# Mutating a nanobody against a Mucorales HMG box protein

The starting design is a nanobody that rests its CDR2 and CDR3 loops on the helices of an HMG box domain-containing protein from Mucorales, with its framework against a connecting loop.

Target sequence: MTNTAITNTTDTAKNNDEIQRPMNSFMVFRSEKRDEIASRCPGASYCDISKVIAKWWKELPEEEKEPYRERARIAKIEHANMYK

Starting nanobody: DVQLVESGGGLVQPGGSLRLSCAASGRTDGIGTMGWFRQAPGKAREFVVAILWDEILYDAVSLEGRFTISRDNAKNTVYLQINSLRPEDTAVYYCASARFSRGGSSFRGDRGPYWGQGTLVTVSS

Folding the sequences together gives this model.
């Protein structure tokens, strides 16, 4: 008798271990600003801009954060649909 | 639709100083960044410094010292003060600018980057 009762039968066990996380609103903003800097100020892409971008997000008025919150909301919905 | 005009380059002795200027003209609304690059003979263009909205963004390996940026918002002009000049500072210095939105959606359109023609700095005895 082989011991088979403990075998996990999840076909997508690798997918569970590789939890795909949708970007939150700050991550959306950060990604966009890194891309914009790289395309519009090419040499500046070699600089450490992470702290500057985080400061910009912190100082951004709440109404100007809403487009990024909407994009994060959509990404979360799309992630949930992929699971189904 | 934005023109950048650099000035202030020239021939200077080692140990000297220069102040480069870059004036933006034309449709300057929404210019969110201005900065300086340089290209020495036989080398790739390198980033020196930029003002990105209200932040000064330096090359990651650069130390503040001989190069100082400042901006006159009323004139849409940025300056690069270069002190204690050395022969290795010999290069064409370029001004660059671009439109950015710090908030909301980034809108499409002609936002740059815009480049000046460059101004030659020669450091030679």
């Amino acid at each position: 008798m082989t011991n088979t009762a403990i075998t996990n039968t999840t076909d997508t066990a690798k997918n569970n271990d590789e939890i795909q996380r949708p970007m939150n609103s700050f991550m959306v903003f950060r990604s966009e600003k890194r891309d914009e800097i790289a395309s519009r100020c090419p040499g500046a892409s070699y600089c450490d801009i992470s702290k500057v971008i985080a400061k910009w997000w912190k100082e951004l008025p709440e109404e100007e954060k809403e487009p990024y919150r909407e994009r994060a909301r959509i990404a979360k919905i799309e992630h949930a649909n992929m699971y189904k | 639709d934005v023109q950048l005009v650099e000035s202030g380059g020239g021939l200077v002795q080692p140990g000297g100083s220069l102040r480069l200027s870059c004036a933006a003209s034309g449709r300057t609304d929404g210019i969110g960044t201005m900065g300086w690059f340089r290209q020495a003979p036989g080398k790739a263009r390198e980033f020196v410094v930029a003002i990105l909205w209200d932040e000064i963004l330096y090359d990651a390996v650069s130390l503040e010292g001989r190069f100082t940026i400042s901006r006159d918002n009323a004139k849409n002009t940025v300056y690069l003060q270069i002190n204690s000049l050395r022969p290795e500072d010999t290069a064409v210095y370029y001004c660059a600018s671009a439109r950015f939105s710090r908030g909301g959606s980034s809108f499409r359109g002609d936002r740059g980057p815009y480049w000046g023609q460059g101004t030659l700095v020669t450091v030679s005895s």

Numbering is sequential along each chain, and residues belong to the nanobody unless marked as the target's. L52, W53 and R102 gather around target W56, E55 forms a salt bridge with target K55, and F100 lies against target E36 and I37.

All structures and effects here come from comparing computer predictions, with nothing measured. Each mutant is built on the baseline, the best design so far.

## CDR3 and the target helices

Could I56T with S101R boost binding? No, predicted binding falls. I56 has no steady contact, and the S101 backbone hydrogen-bonds to target K33. The mutant cannot be placed reliably, so the cause is unclear.

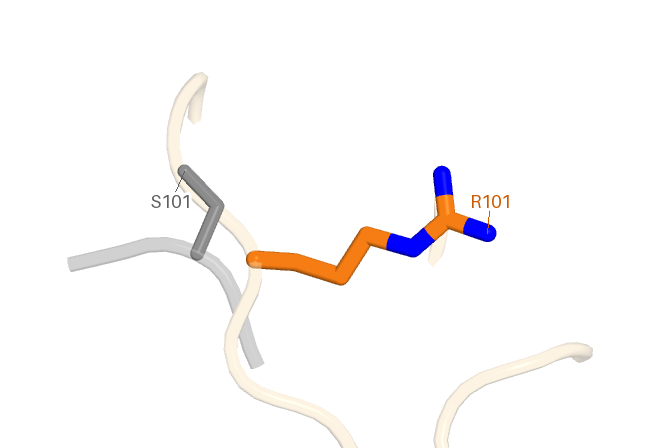
S101R is overlaid on the baseline pose, old side chain gray and new orange, with no target residue (blue elsewhere) near enough to draw. Throughout, dashed lines are the polar contacts of just the one model drawn; the text counts only contacts that most of the models share.

Could Y58L, F100D and R102H cost the nanobody some grip? Yes, the modelled grip loosens, and the pose becomes uncertain. Aspartate may be repelled by target E36, where F100 packs, and histidine may not reach target W56 as arginine does.

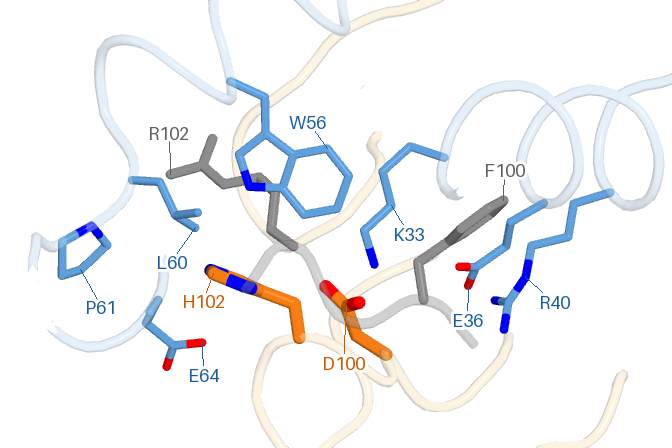
R102H and F100D are shown with target K33, E36, R40 and W56.

What happens to binding with Y58S and G104P? It is predicted to go up, and this mutant becomes the baseline. Glycine's backbone hydrogen bond to target Y68 gives way to proline packing on target E64, P67 and Y68, while position 58 loses a faint touch on target C47. Proline adds nonpolar surface and may stiffen the loop, though either mutation could be responsible.

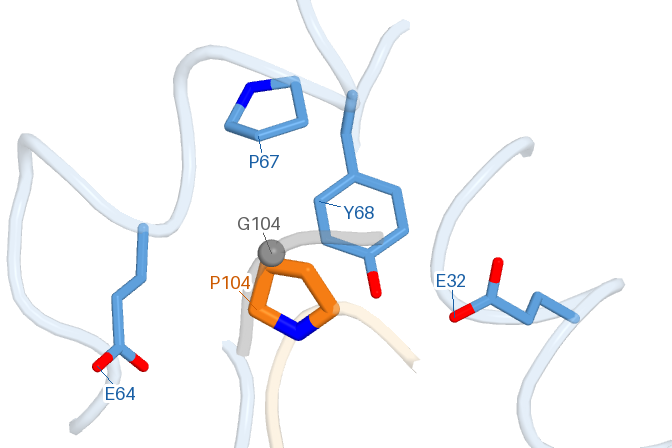
G104P is shown with target E32, E64, P67 and Y68.

Could F100Y, R102W and S105K strengthen binding? No, computed binding drops sharply, with no dependable pose. Tryptophan cannot keep the salt bridge R102 now makes to target E59, and lysine replaces a small serine hydrogen-bonded to target E36. Tyrosine's hydroxyl may also crowd the F100 site.

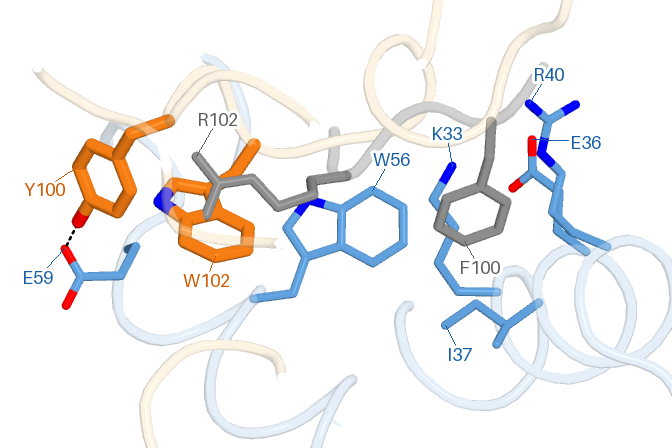
R102W and F100Y appear with target E36, I37, W56 and E59.

Could E55L with R102L weaken the hold? Yes, the predicted hold is far weaker, and no clear pose emerges. In the baseline, E55 pairs with target K55 and R102 with target E59. Uncharged leucines can form neither salt bridge, a plausible reason for the loss.

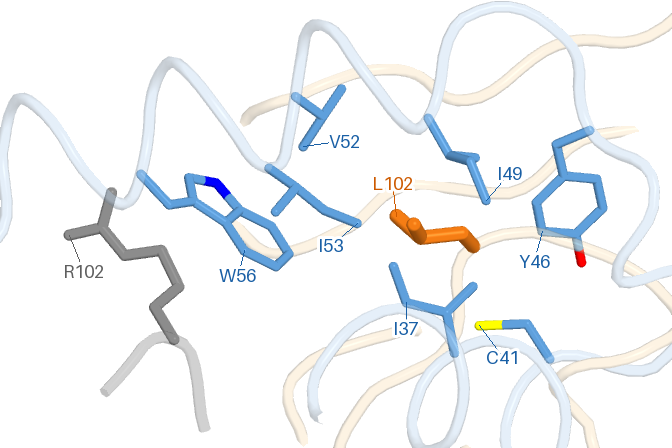
R102L is overlaid on the baseline pose with target I37, I49, V52 and W56.

## CDR2 packing and the CDR3 turn

How does binding respond to L52F, G103V and P104F? It is expected to fall steeply, and the placement is unresolved. L52 packs against target I37 and W56, the G103 backbone bonds to target K33 and Y68, and P104 sits on target P67. Larger side chains may not fit these spaces.

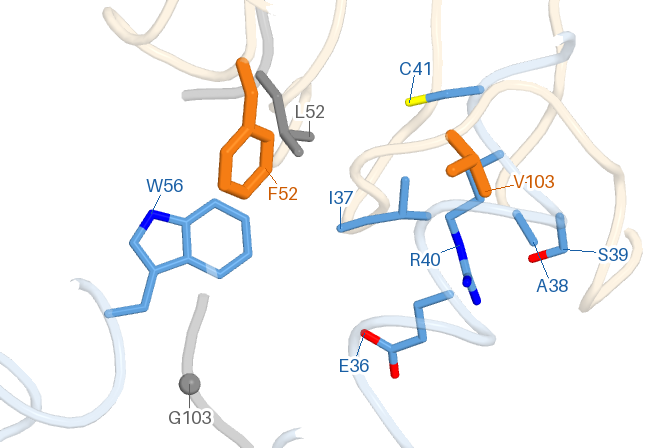
G103V and L52F are overlaid on the baseline pose with target E36, I37, R40 and W56.

Could L57K with G103P raise affinity? No, predicted affinity is much lower, without a trustworthy pose. Lysine brings a charge to where L57 meets the nonpolar target I49. Proline restricts the backbone and may disrupt the bonds G103 makes to target K33 and Y68.

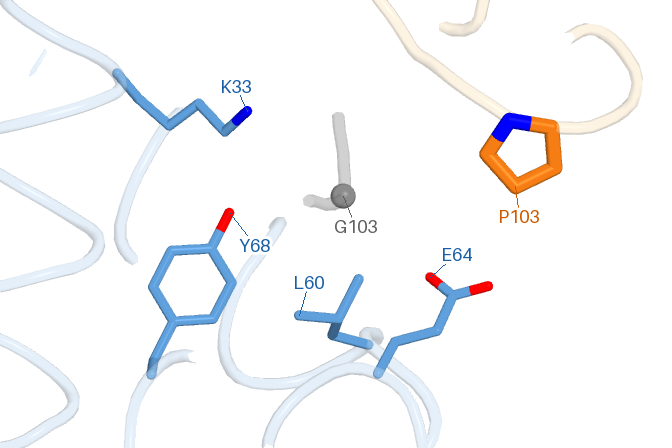
G103P is overlaid on the baseline pose with target K33, L60, E64 and Y68.

Could L52W, R111K and P113G loosen the grip? Yes, the computed grip loosens greatly, and the nanobody finds no settled position. R111 only grazes target R40 and P113 has no steady partner. Tryptophan may be too bulky beside target I37 and W56, or glycine may slacken the base of CDR3.

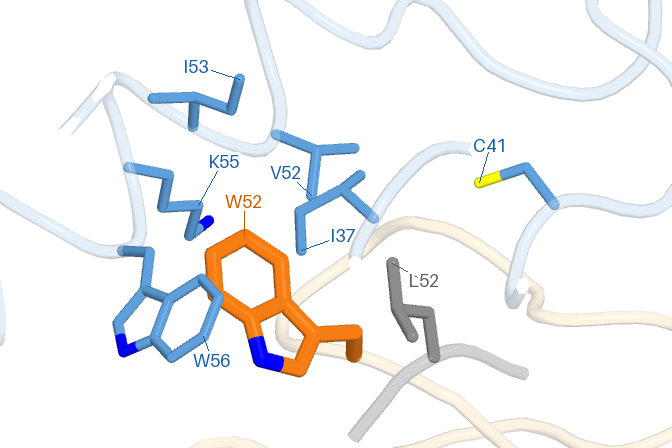
L52W is shown with target I37, C41, V52 and W56.

What happens to binding with L57F, S101Q and P113L? Predicted binding rises, and all three mutations enter the baseline. Where L57 touches target I49, F57 spreads across target I37, C41, Y46, I49, V52 and W56. L113 gains packing on target R40, and Q101 keeps the backbone bond to target K33. Fuller burial of nonpolar surface is a likely explanation.

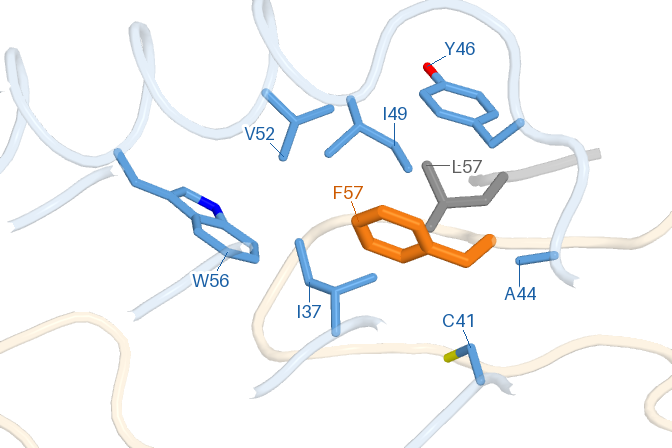
L57F is shown with target I37, C41, Y46, I49, V52 and W56.

## Along CDR3

Could Q101S with P104G boost binding? No, modelled binding stays about level, and the baseline is kept. Serine preserves the backbone bond to target K33, while glycine only brushes target E64 and Y68. G103 and S105 lose their hydrogen bonds, but F107 gains packing on target E36, perhaps compensating. The proline thus seems dispensable in this setting.

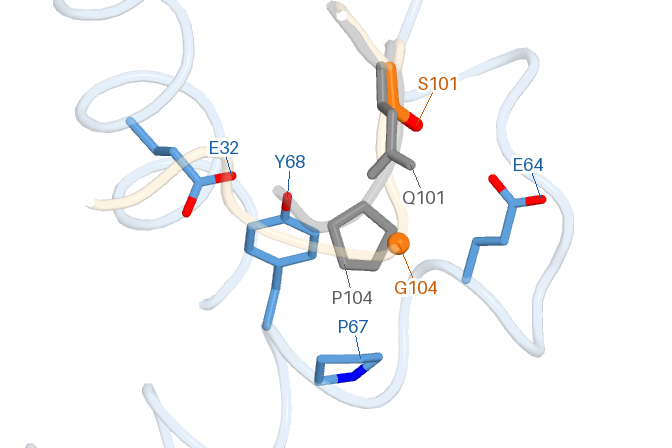
P104G and Q101S appear with target E32, E64, P67 and Y68.

Could R102K, P104K and D110L cost some grip? Yes, a large loss is predicted, with no reliable pose. D110 scarcely reaches target R40, so the lysines are likelier causes: one lacks arginine's flat end group for lying on target W56, and the other removes the ring resting on target P67 and Y68.

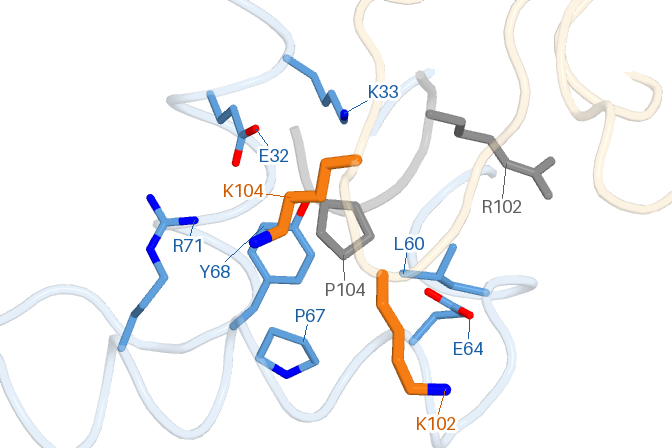
P104K and R102K appear with target K33, E64, P67, Y68 and R71.

What do T33Q, F100T and Q101D do to binding? It goes far down in the prediction, and the pose shifts. Position 33 still meets target R40, but T100 loses the ring's packing on target E36 and W56, and D101 loses the bond to target K33. R102 also leaves target W56 and E59, suggesting that these CDR3 contacts depend on one another.

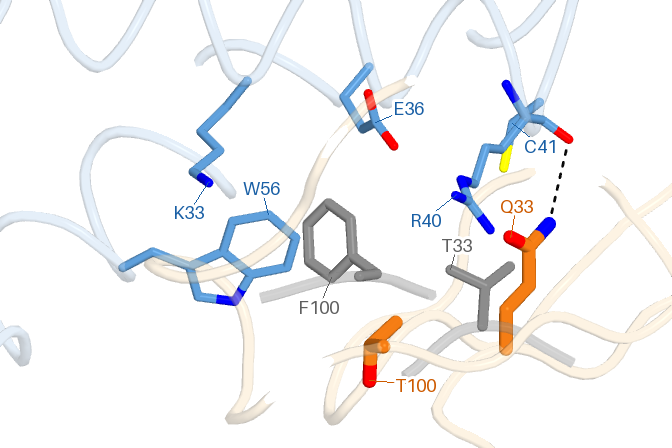
F100T and T33Q appear with target K33, E36, R40 and W56.

Could D59S, G103F and L113F improve binding? No, it is expected to weaken greatly, and the pose is uncertain. D59 merely skims target G43. The new rings may crowd the turn where G103 bonds to target K33 and Y68, or the spot where L113 meets target R40.

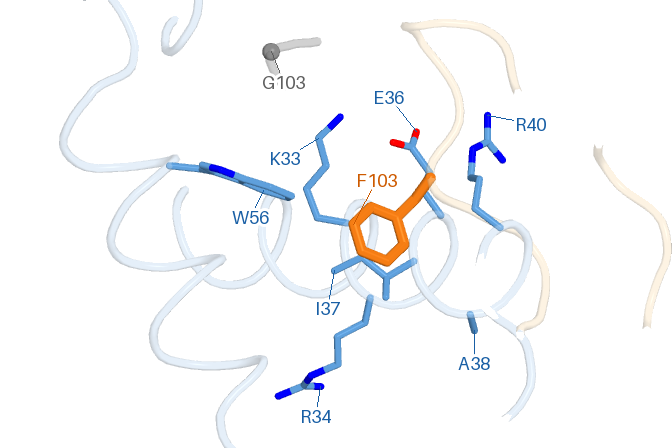
G103F is overlaid on the baseline pose with target K33, E36, I37 and W56.

## The hydrophobic patch and its rim

Could L52Y, F57R and L113T weaken the hold? Yes, the modelled hold weakens severely, leaving no credible pose. All three add polarity at packing sites: L52 on target I37 and C41, F57 in the hydrophobic patch, and L113 on target R40. Burying arginine's charge may be especially costly.

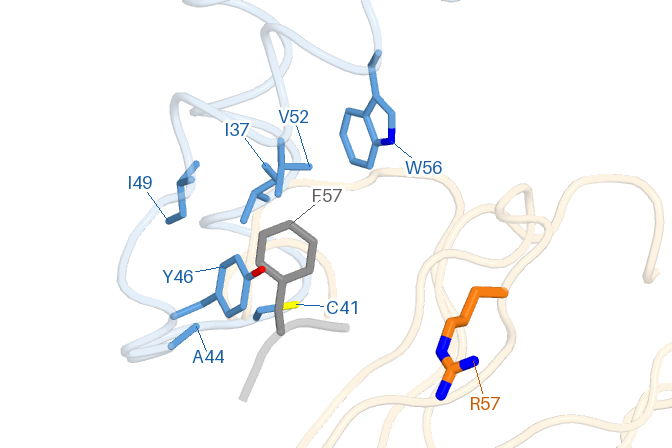
F57R is overlaid on the baseline pose with target I37, Y46, I49 and W56.

What happens to binding with D59A and R102K? Computed binding falls steeply, and the placement is unreliable. D59 hardly touches target G43, whereas R102 engages target W56 and E59. Lysine keeps the charge, so arginine's shape may matter, although a role for D59 cannot be excluded.

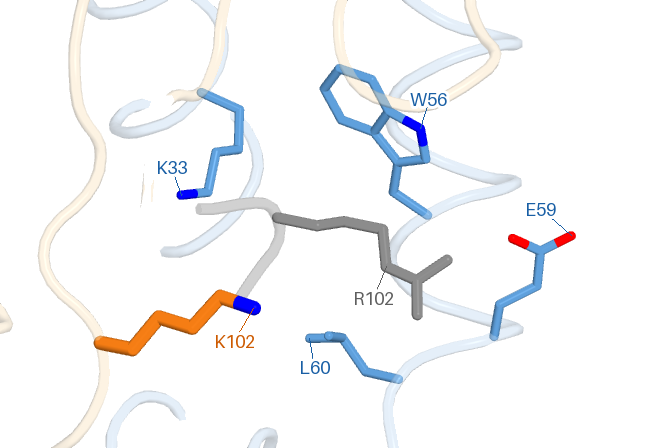
R102K is overlaid on the baseline pose with target K33, W56, E59 and L60.

Could F57Y with S58E raise affinity? No, predicted affinity drops a long way, with no clear pose. Tyrosine may push a hydroxyl into the nonpolar patch that F57 fills. Glutamate adds length and charge where S58 lightly touches target A44 and S45.

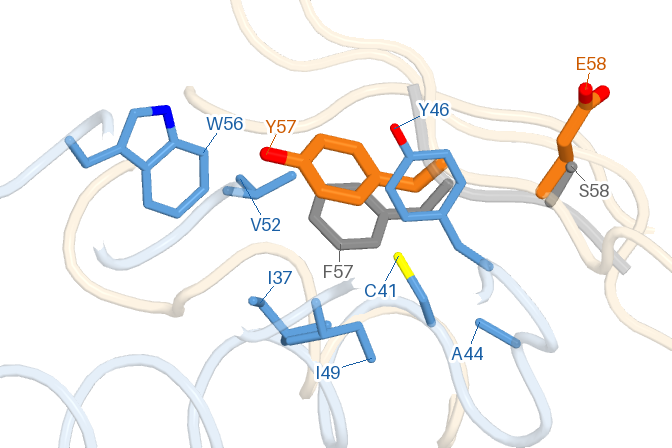
F57Y and S58E are overlaid on the baseline pose with target I37, A44, Y46 and I49.

Could F57L, A98L and Q101S cost some grip? No, the predicted grip tightens, making this the baseline. L57 keeps target I37, C41 and I49, trading target Y46, V52 and W56 for target A44 and D48. Where A98 packs on target R40, L98 bonds to it through the backbone and reaches target C41. Position 101 still bonds to target K33. New backbone bonds from S58 to target D48 and A60 to target G43 suggest a closer fit along the target's loop.

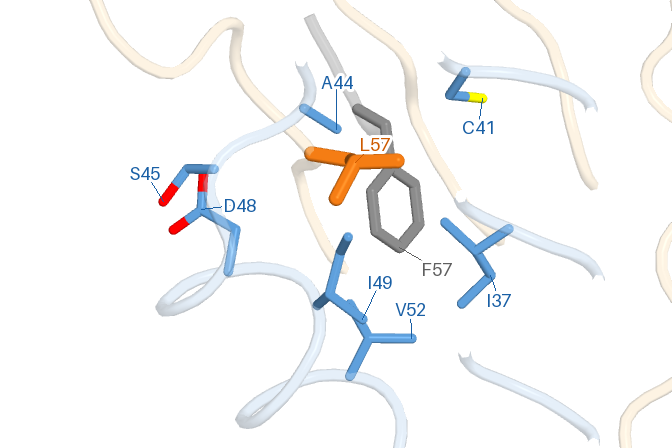
F57L is shown with target I37, C41, A44, D48 and I49.

## The contacts with target lysines

How does binding respond to E55D with G103T? It is predicted to fall sharply. D55 still touches target V52 but loses the salt bridge to target K55, probably through shorter reach. T103 gives up glycine's backbone bond to target K33 for glancing contacts, and L52 slips off target W56.

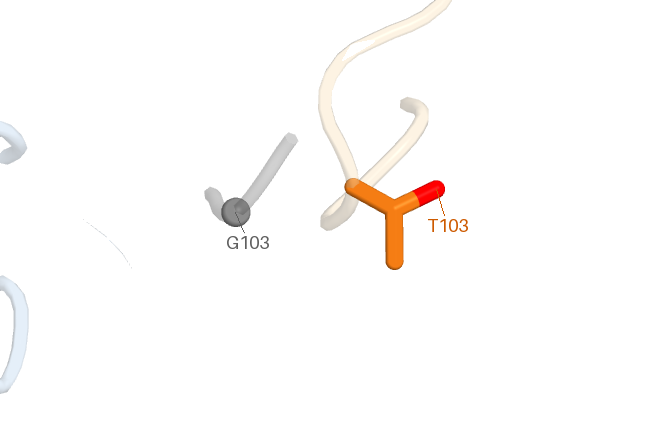
G103T is shown with the baseline overlaid on the new pose and no target residue near enough to draw.

Could E55Q, D59V and S101Y boost binding? No, computed binding is far weaker, and the pose is unresolved. Neutral glutamine cannot keep the salt bridge to target K55. Valine may disturb D59's light contact with the target's loop, and tyrosine may hinder the backbone bond to target K33.

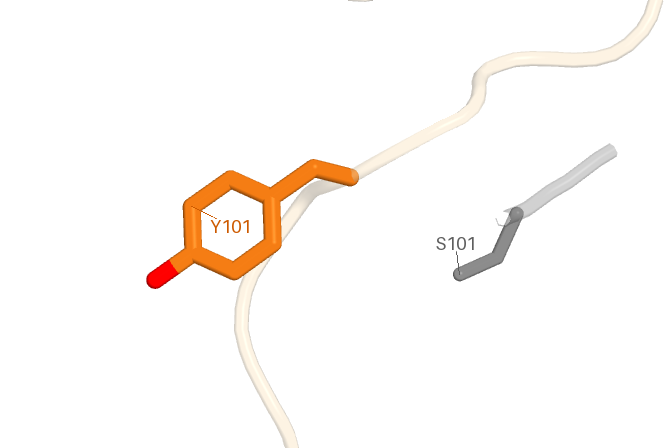
S101Y is overlaid on the baseline pose, with no target residue near enough to draw.

## The whole interface

The best design carries Y58S, A98L, G104P and P113L, with positions 57 and 101 back at their starting residues. It is predicted to bind far better than the start, and its modelled interface is moderately confident.

Final sequence: DVQLVESGGGLVQPGGSLRLSCAASGRTDGIGTMGWFRQAPGKAREFVVAILWDEILSDAVSLEGRFTISRDNAKNTVYLQINSLRPEDTAVYYCASLRFSRGPSSFRGDRGLYWGQGTLVTVSS

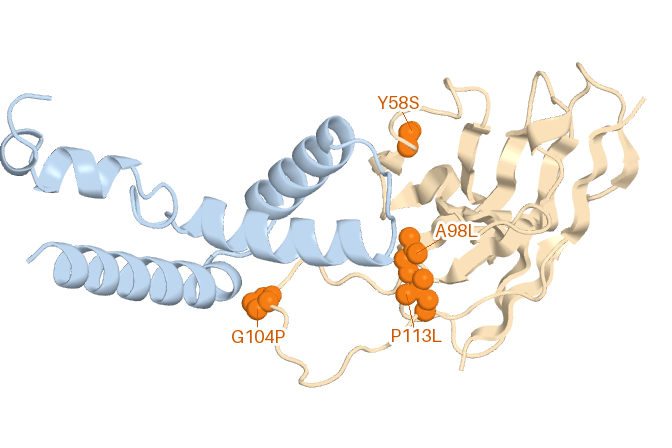
The final complex shows the target in pale blue and the nanobody in pale orange, with side chains that differ from the start as orange spheres.

Because the mutations come in groups, preferences at single positions are inferences. The predictions favor nonpolar cover for target I37, C41, I49, V52 and W56, supplied by L52, W53, F100 and leucine or phenylalanine at 57. They also favor leucines at 98 and 113 around target R40, and a small serine at 58 beside the target's loop.

At the rim, they favor glutamate at 55 to reach target K55, arginine at 102 against target W56, and glycine at 103 beside target K33. Position 101 bonds through its backbone and accepts serine or glutamine, while 104 suits proline and tolerates glycine. They argue against charged or polar groups in the hydrophobic patch, aromatic rings at 52, any side chain at 103, and even conservative replacements of E55 or R102.